The target was an N-acetyltransferase domain-containing protein from Gammaproteobacteria.

Target sequence: MKPDLTGSRIVLRTIGPQDAADLFEIYGNPLTMEFASDPCFTSPAMVVQMMASVVRLEQMGESLEWAIVEREGNRVIGTCGLHSFSETGHSCEVGCLLNAAYWRRGFMSEALGLLFAHATTLGVTCLTADIDADNVRSIALFEKLGFKAHAGRYQRMLPFI

Starting nanobody, numbered sequentially: EVQLVESGGGVVQPGRSLRLSCAASGFTLSDYNMHWVRQAPGKGLEWIGNIKRSGITYYNPSLKSLVTISRDDSTNTLYLQMNSLRAEDTAIYYCARRSFSSFRFFRDLESLDSWGKGTLVTVSS

Folding the sequences together gives this model.
Amino acid sequence: MKPDLTGSRIVLRTIGPQDAADLFEIYGNPLTMEFASDPCFTSPAMVVQMMASVVRLEQMGESLEWAIVEREGNRVIGTCGLHSFSETGHSCEVGCLLNAAYWRRGFMSEALGLLFAHATTLGVTCLTADIDADNVRSIALFEKLGFKAHAGRYQRMLPFI
Amino acid sequence: EVQLVESGGGVVQPGRSLRLSCAASGFTLSDYNMHWVRQAPGKGLEWIGNIKRSGITYYNPSLKSLVTISRDDSTNTLYLQMNSLRAEDTAIYYCARRSFSSFRFFRDLESLDSWGKGTLVTVSS
Repeated sequence: MKPDLTGSRIVLRTIGPQDAADLFEIYGNPLTMEFASDPCFTSPAMVVQMMASVVRLEQMGESLEWAIVEREGNRVIGTCGLHSFSETGHSCEVGCLLNAAYWRRGFMSEALGLLFAHATTLGVTCLTADIDADNVRSIALFEKLGFKAHAGRYQRMLPFI
Repeated sequence: EVQLVESGGGVVQPGRSLRLSCAASGFTLSDYNMHWVRQAPGKGLEWIGNIKRSGITYYNPSLKSLVTISRDDSTNTLYLQMNSLRAEDTAIYYCARRSFSSFRFFRDLESLDSWGKGTLVTVSS
């Protein structure tokens, strides 16, 4: 089904119940969540709801989500995924979030590199990202990764296989 | 006004099959991702499956071999075929329409914005 994607410092893998504490640290932190589309989590019960939603949305064919696991510390430091697939499956949106304690250390760039290579294997040729204009950190990252402003969003084309 | 009306429920013996219908009005079914969901007595909601605008279907893995979702665009009607019914399939069955949500996660059942009133299926001898 959804593979683990291994990088030098991180692994992208399926989110599981063991991740609850690390996910609450991420999603319960207002600094980390400043520009996120989902509400900041106010209780551990919301992590349980998030994990159930991840499973159900995958079963529905609507999204694919990974935990970003730092290999050295063996802890979840963020999430990334693909959602809002077009009817043909050739276009989708990128979602991502990283624990603020791990910003500016190249972890998200490594994670998204793995994710985009995988998206190519799924037949995705166009990635989009909805980035708040005030989120200068994410804009800089996505521009470095080859995204360009397009029609009020950010977009990157992927090679054909 | 958007409306969804389920029908075809009733009392049925274990091992039998049943087809439920969901008549839609106020919108075109094939413009939306449509879902079937059920709620057994004293239980939470259980997602059964969906049919995407393209006609592709996805199913709850625990029910995959027992159910089939289809759609008749000429009558604007959604169907749920259920086979080999068991007592644990006793539930109120709902059809529901997916709406847009900007949330990344809290949009599985929460973004089903239009629900029918449900049709009761009772599986008993």

All structures and outcomes were computed rather than measured, with each effect drawn from a comparison of predicted interfaces.

Phe103Met, in the binder's CDR3, was predicted to diminish binding sharply. Phe103 had rested against the target's Asp38 and Pro39, but the variant could not be placed reliably on the target, so its contacts offered no explanation. The starting design remained the parent.

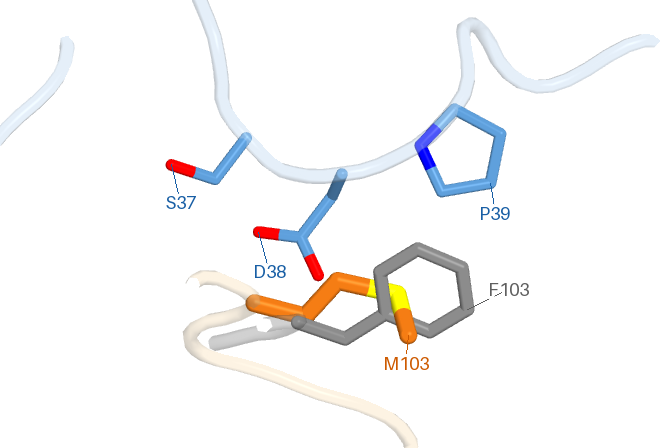
Phe103Met beside target Ser37, Asp38 and Pro39, with the old side chain in gray, the new one in orange and target residues in blue. These views use one predicted model apiece and draw its polar contacts as dashes; the text follows the consensus of the predictions, so the two can differ.

With Phe106Arg in CDR3, computed binding went down steeply, and no dependable complex emerged. The ring had lain against target Asp38, Pro39, Phe41, Met46, Gln49 and Met50, a largely nonpolar patch that probably could not accommodate a charged side chain.

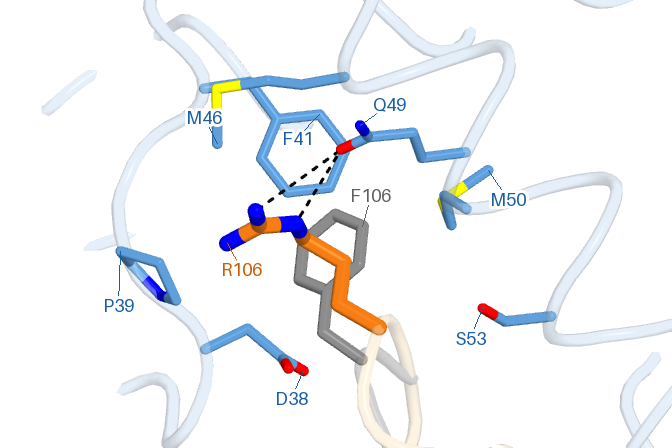
Phe106Arg with target Pro39, Phe41, Met46, Gln49 and Met50.

Phe106Tyr gave a poorer predicted binder. Tyrosine kept the backbone hydrogen bond to target Asp38 but no longer packed against that residue or Met50, suggesting that even an added hydroxyl fitted the patch less well.

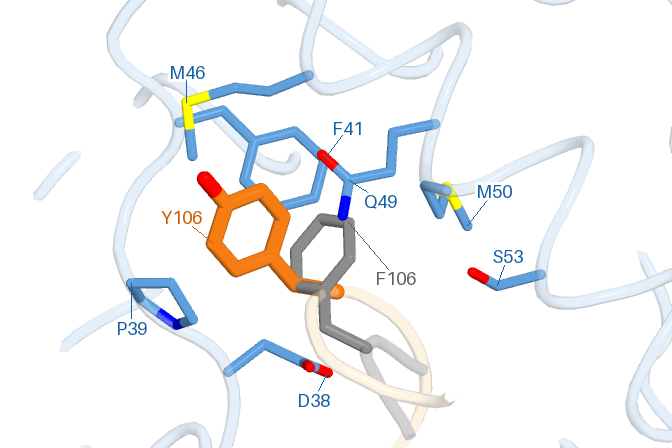
Phe106Tyr among target Asp38, Pro39, Phe41, Met46 and Met50.

Ser102Lys, also in CDR3, was expected to help, and this variant became the parent. Both residues made the same backbone hydrogen bond to target Ser37, so direct contacts did not explain the gain. A positive charge may have suited the many acidic residues of the site.

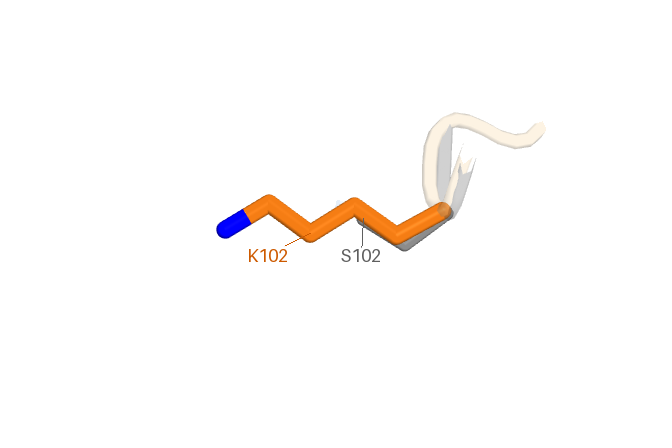
Ser102Lys, with no target residue near enough to be drawn.

The CDR3 substitution Phe105Gln was predicted to be very harmful, leaving no credible binding pose. Phe105 had nestled among target Tyr27, Asp38, Met50, Val54 and Glu65, where a polar amide was presumably a poor replacement for a broad, hydrophobic ring.

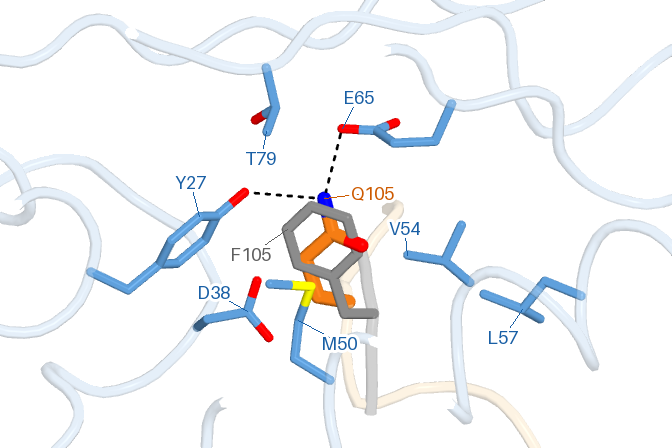
Phe105Gln surrounded by target Tyr27, Asp38, Met50, Val54 and Glu65.

Arg104Val, one position earlier, made computed binding go down. Arginine had formed a salt bridge with target Glu65, hydrogen-bonded to Thr79 and the Gly95 backbone, and packed against Gly95 and Cys96. Valine retained only the backbone hydrogen bond to target Asp38, apparently lacking the reach and charge for the rest. The binder's Asp108 also lost its hydrogen bond to target Ser53.

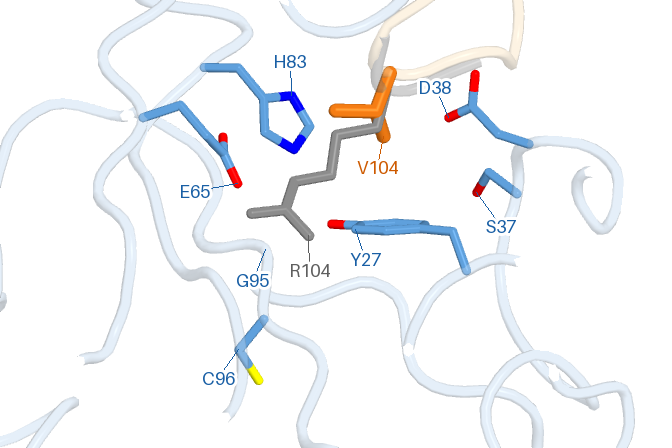
Arg104Val with target Asp38, Glu65, Gly95 and Cys96.

Arg98Lys/Arg104Ser was a far poorer predicted binder and had no well-defined pose. These CDR3 arginines had formed salt bridges with target Glu62 and Glu65, respectively. Losing the Arg104 network probably contributed, as with valine, but the two substitutions were not separated.

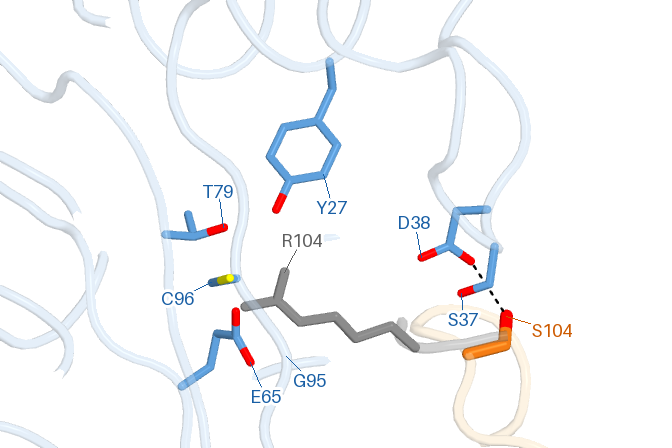
Arg104Ser near target Glu65, Thr79, Gly95 and Cys96.

Ser54Gly/Phe103Gly was expected to hurt greatly, and its placement on the target was uncertain. In the parent, the backbone of CDR2 Ser54 had hydrogen-bonded to target Glu87, while Phe103 had leaned on target Ser37 and Asp38. Glycine at 103 removed that side chain and may have loosened CDR3, although its share of the effect was unknown.

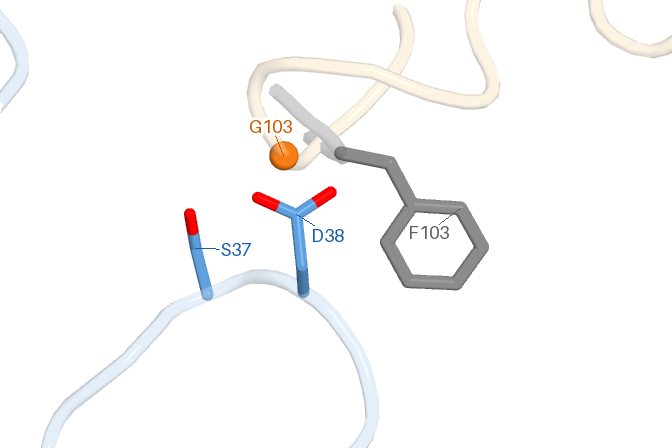
Phe103Gly next to target Ser37 and Asp38.

Phe100Pro/Phe103Met was predicted to boost binding, and both substitutions were carried forward. Neither residue at CDR3 position 100 touched the target consistently, Met103 packed only against target Asp38, and the binder's Arg104 lost its hydrogen bond to target Gly95, so the contacts did not account for the gain. Phe103Met had fared badly in the starting design, which implied that its effect depended on context. Proline may have reshaped or stiffened the loop, but this parent also carried Lys102.

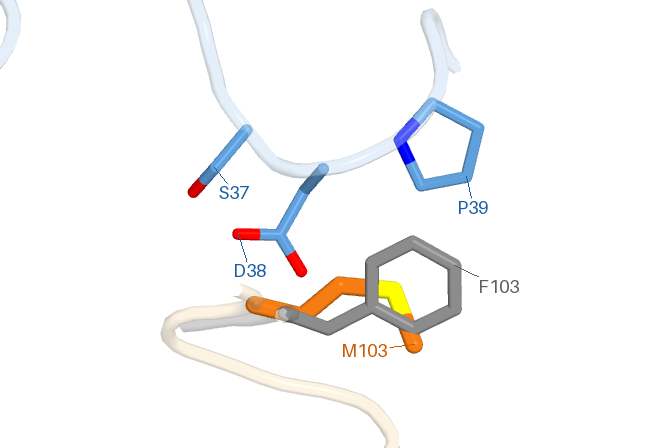
Phe103Met alongside target Ser37, Asp38 and Pro39.

With Asn33Ser/Ser54Gly/Ser111Gly, computed binding went up, making this variant the parent. CDR1 position 33 only grazed target Glu62 before and after, position 54 went from packing against target Glu87 to scarcely reaching it, and CDR3 position 111 had no stable contact in either form. No new interaction explained the result. Smaller residues may have let the loops settle more easily, but none could be credited individually.

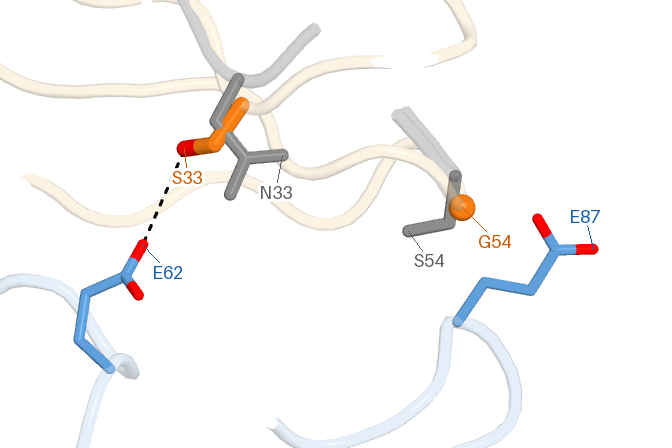
Asn33Ser and Ser54Gly with target Glu62 and Glu87.

Asn50Leu/Phe106Tyr was predicted to diminish binding greatly. In CDR2, leucine replaced a hydrogen bond to the backbone of target Met60 with simple packing. Tyr106 kept the ring's contacts and added a hydrogen bond to the backbone of target Met46. Since tyrosine alone had been unfavorable in the starting design, both its hydroxyl and the loss of the Asn50 bond may have carried a cost.

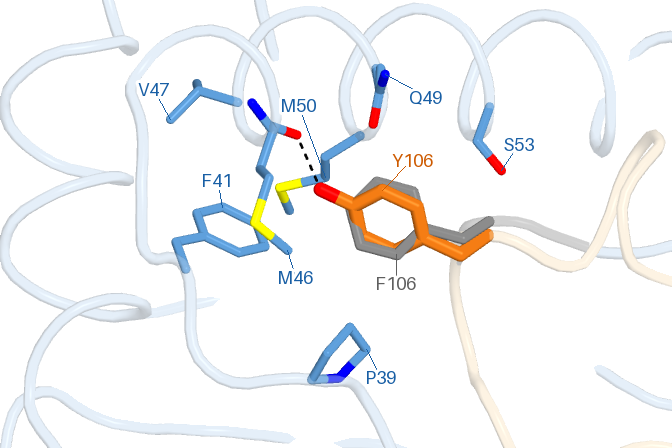
Phe106Tyr against target Pro39, Phe41, Met46, Gln49 and Met50.

For Gly54Lys/Met103His/Asp108Thr, computed binding went far down. Lys54 packed against target Glu87 and His103 hydrogen-bonded to the backbone of target Ser37. However, Thr108 in CDR3 lacked the aspartate's hydrogen bond to target Ser53 and its contact with Met60. A salt bridge that the parent made between binder Lys102 and target Asp130 also disappeared. These losses plausibly outweighed the new contacts, though no single substitution could be blamed.

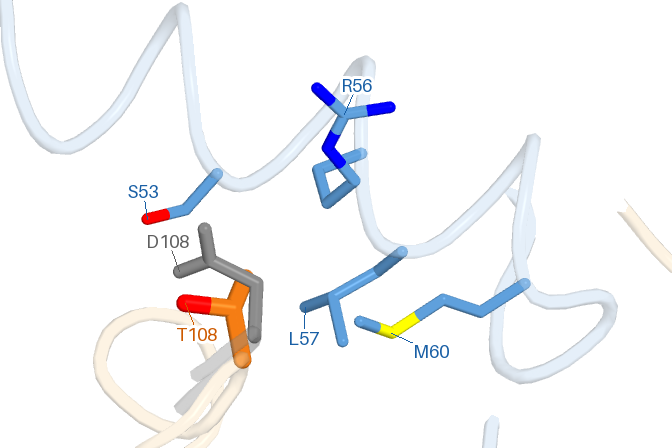
Asp108Thr facing target Ser53, Arg56, Leu57 and Met60.

Tyr58Trp, in CDR2, was expected to hurt. Tyrosine had covered target Gln59, Met60 and Gly61, where a helix gave way to a loop, whereas tryptophan reached only the latter two. The bulkier ring seemed to match this surface less closely.

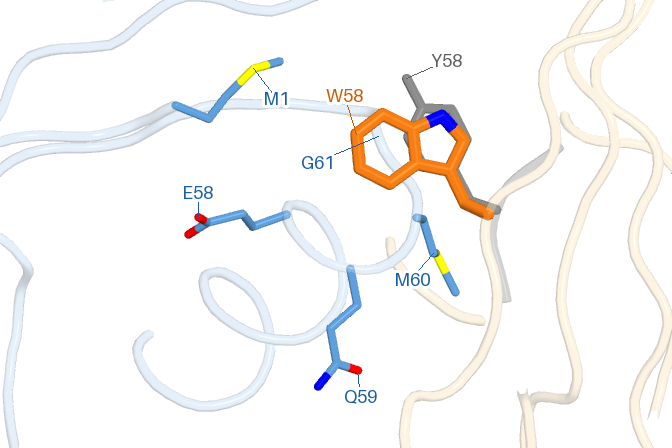
Tyr58Trp beside target Gln59, Met60 and Gly61.

Lys102Ser/Met103Phe, which restored two starting residues, was a poorer predicted binder. Phe103 regained contact with target Pro39, and Ser102 kept the backbone hydrogen bond to target Ser37, but the salt bridge to target Asp130 was gone. Together with the earlier gain from Ser102Lys alone, this suggested that the positive charge at 102 was useful.

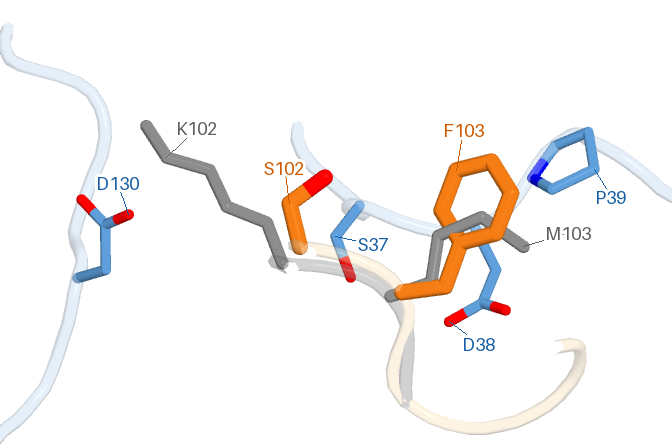
Lys102Ser and Met103Phe with target Ser37, Asp38, Pro39 and Asp130.

His35Trp/Gly54His/Arg98Ile was predicted to be highly harmful and yielded no trustworthy complex. His35 in CDR1 had touched target Met60, Gly54 had brushed target Glu87, and Arg98 had paired with target Glu62. Crowding by tryptophan and removal of the salt bridge were both possible causes, but neither was tested alone.

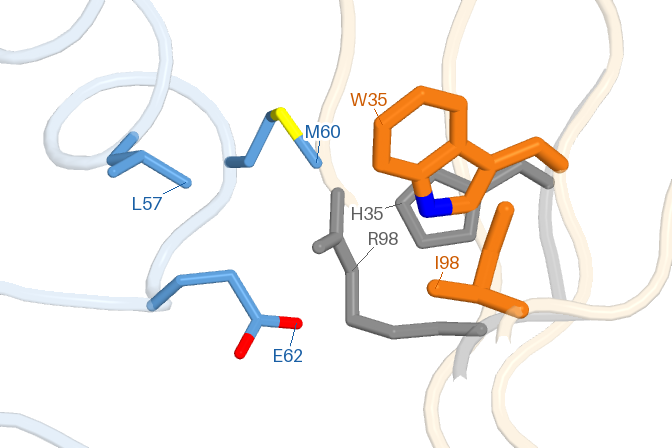
His35Trp and Arg98Ile near target Leu57, Met60 and Glu62.

Phe105Gly sent computed binding sharply down, and the variant found no convincing position on the target. Removing the ring would have emptied the space between target Tyr27, Met50 and Val54. As with glutamine, the result pointed to a need for hydrophobic bulk there.

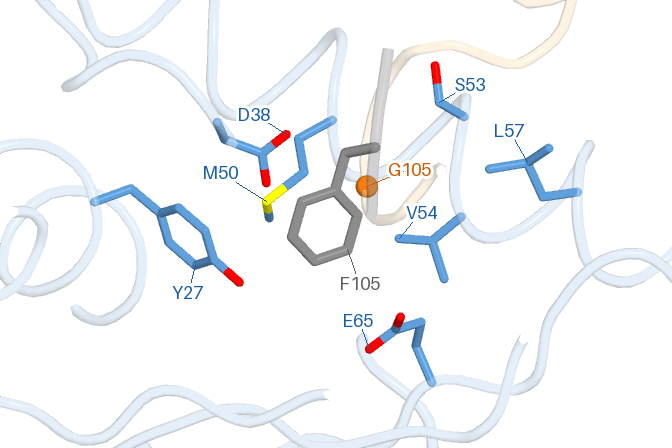
Phe105Gly amid target Tyr27, Asp38, Met50, Val54 and Glu65.

Met103Leu was predicted to be harmless, leaving computed binding about the same, and the parent was retained. Leucine lay against target Asp38 just as methionine had, so either aliphatic side chain appeared adequate for this contact.

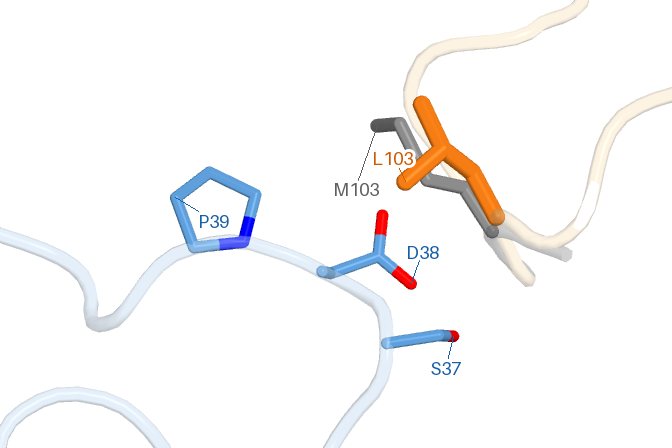
Met103Leu next to target Ser37, Asp38 and Pro39.

The best design overall carried Asn33Ser/Ser54Gly/Phe100Pro/Ser102Lys/Phe103Met/Ser111Gly. It was a far better predicted binder than the starting nanobody, and its interface was modelled with confidence.

Final sequence: EVQLVESGGGVVQPGRSLRLSCAASGFTLSDYSMHWVRQAPGKGLEWIGNIKRGGITYYNPSLKSLVTISRDDSTNTLYLQMNSLRAEDTAIYYCARRSPSKMRFFRDLEGLDSWGKGTLVTVSS

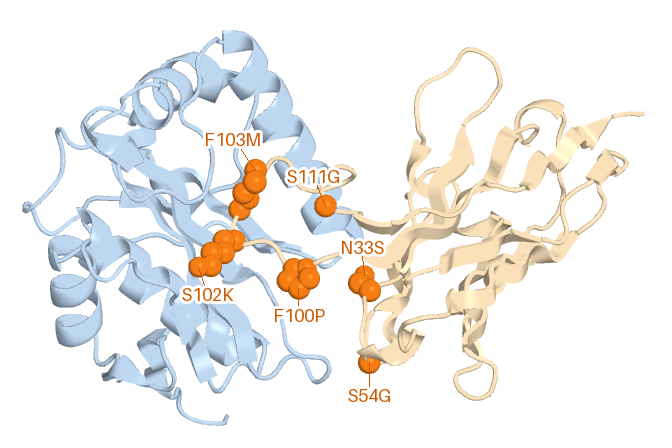
The whole final complex, with the target in pale blue, the binder in pale orange and the side chains that differ from the start as orange spheres.

Taken together, the predictions favored a binder that kept the core of its CDR3 intact. Position 104 called for a long, positive side chain reaching target Glu65 and Thr79. Positions 105 and 106 were best as phenylalanines, the first against target Tyr27, Met50 and Val54 and the second against Pro39, Phe41, Met46 and Met50. Lysine was preferred to serine at 102, within reach of target Asp130, and tyrosine to tryptophan at 58. The best design also retained Arg98 paired with target Glu62, and His35, Asn50 and Asp108 around target Met60, although these binder positions were changed only in combinations.

The predicted gains came from around that core, including grouped substitutions at positions with little or no target contact. Position 103 accepted methionine or leucine in the loop carrying Pro100 and Lys102, so its preference could not be judged apart from its neighbors. The predictions argued against short, uncharged residues at 104, loss of the ring at 105, and a charge or hydroxyl at 106. They also disfavored the combinations that gained new contacts while giving up existing hydrogen bonds from binder positions 50 or 108.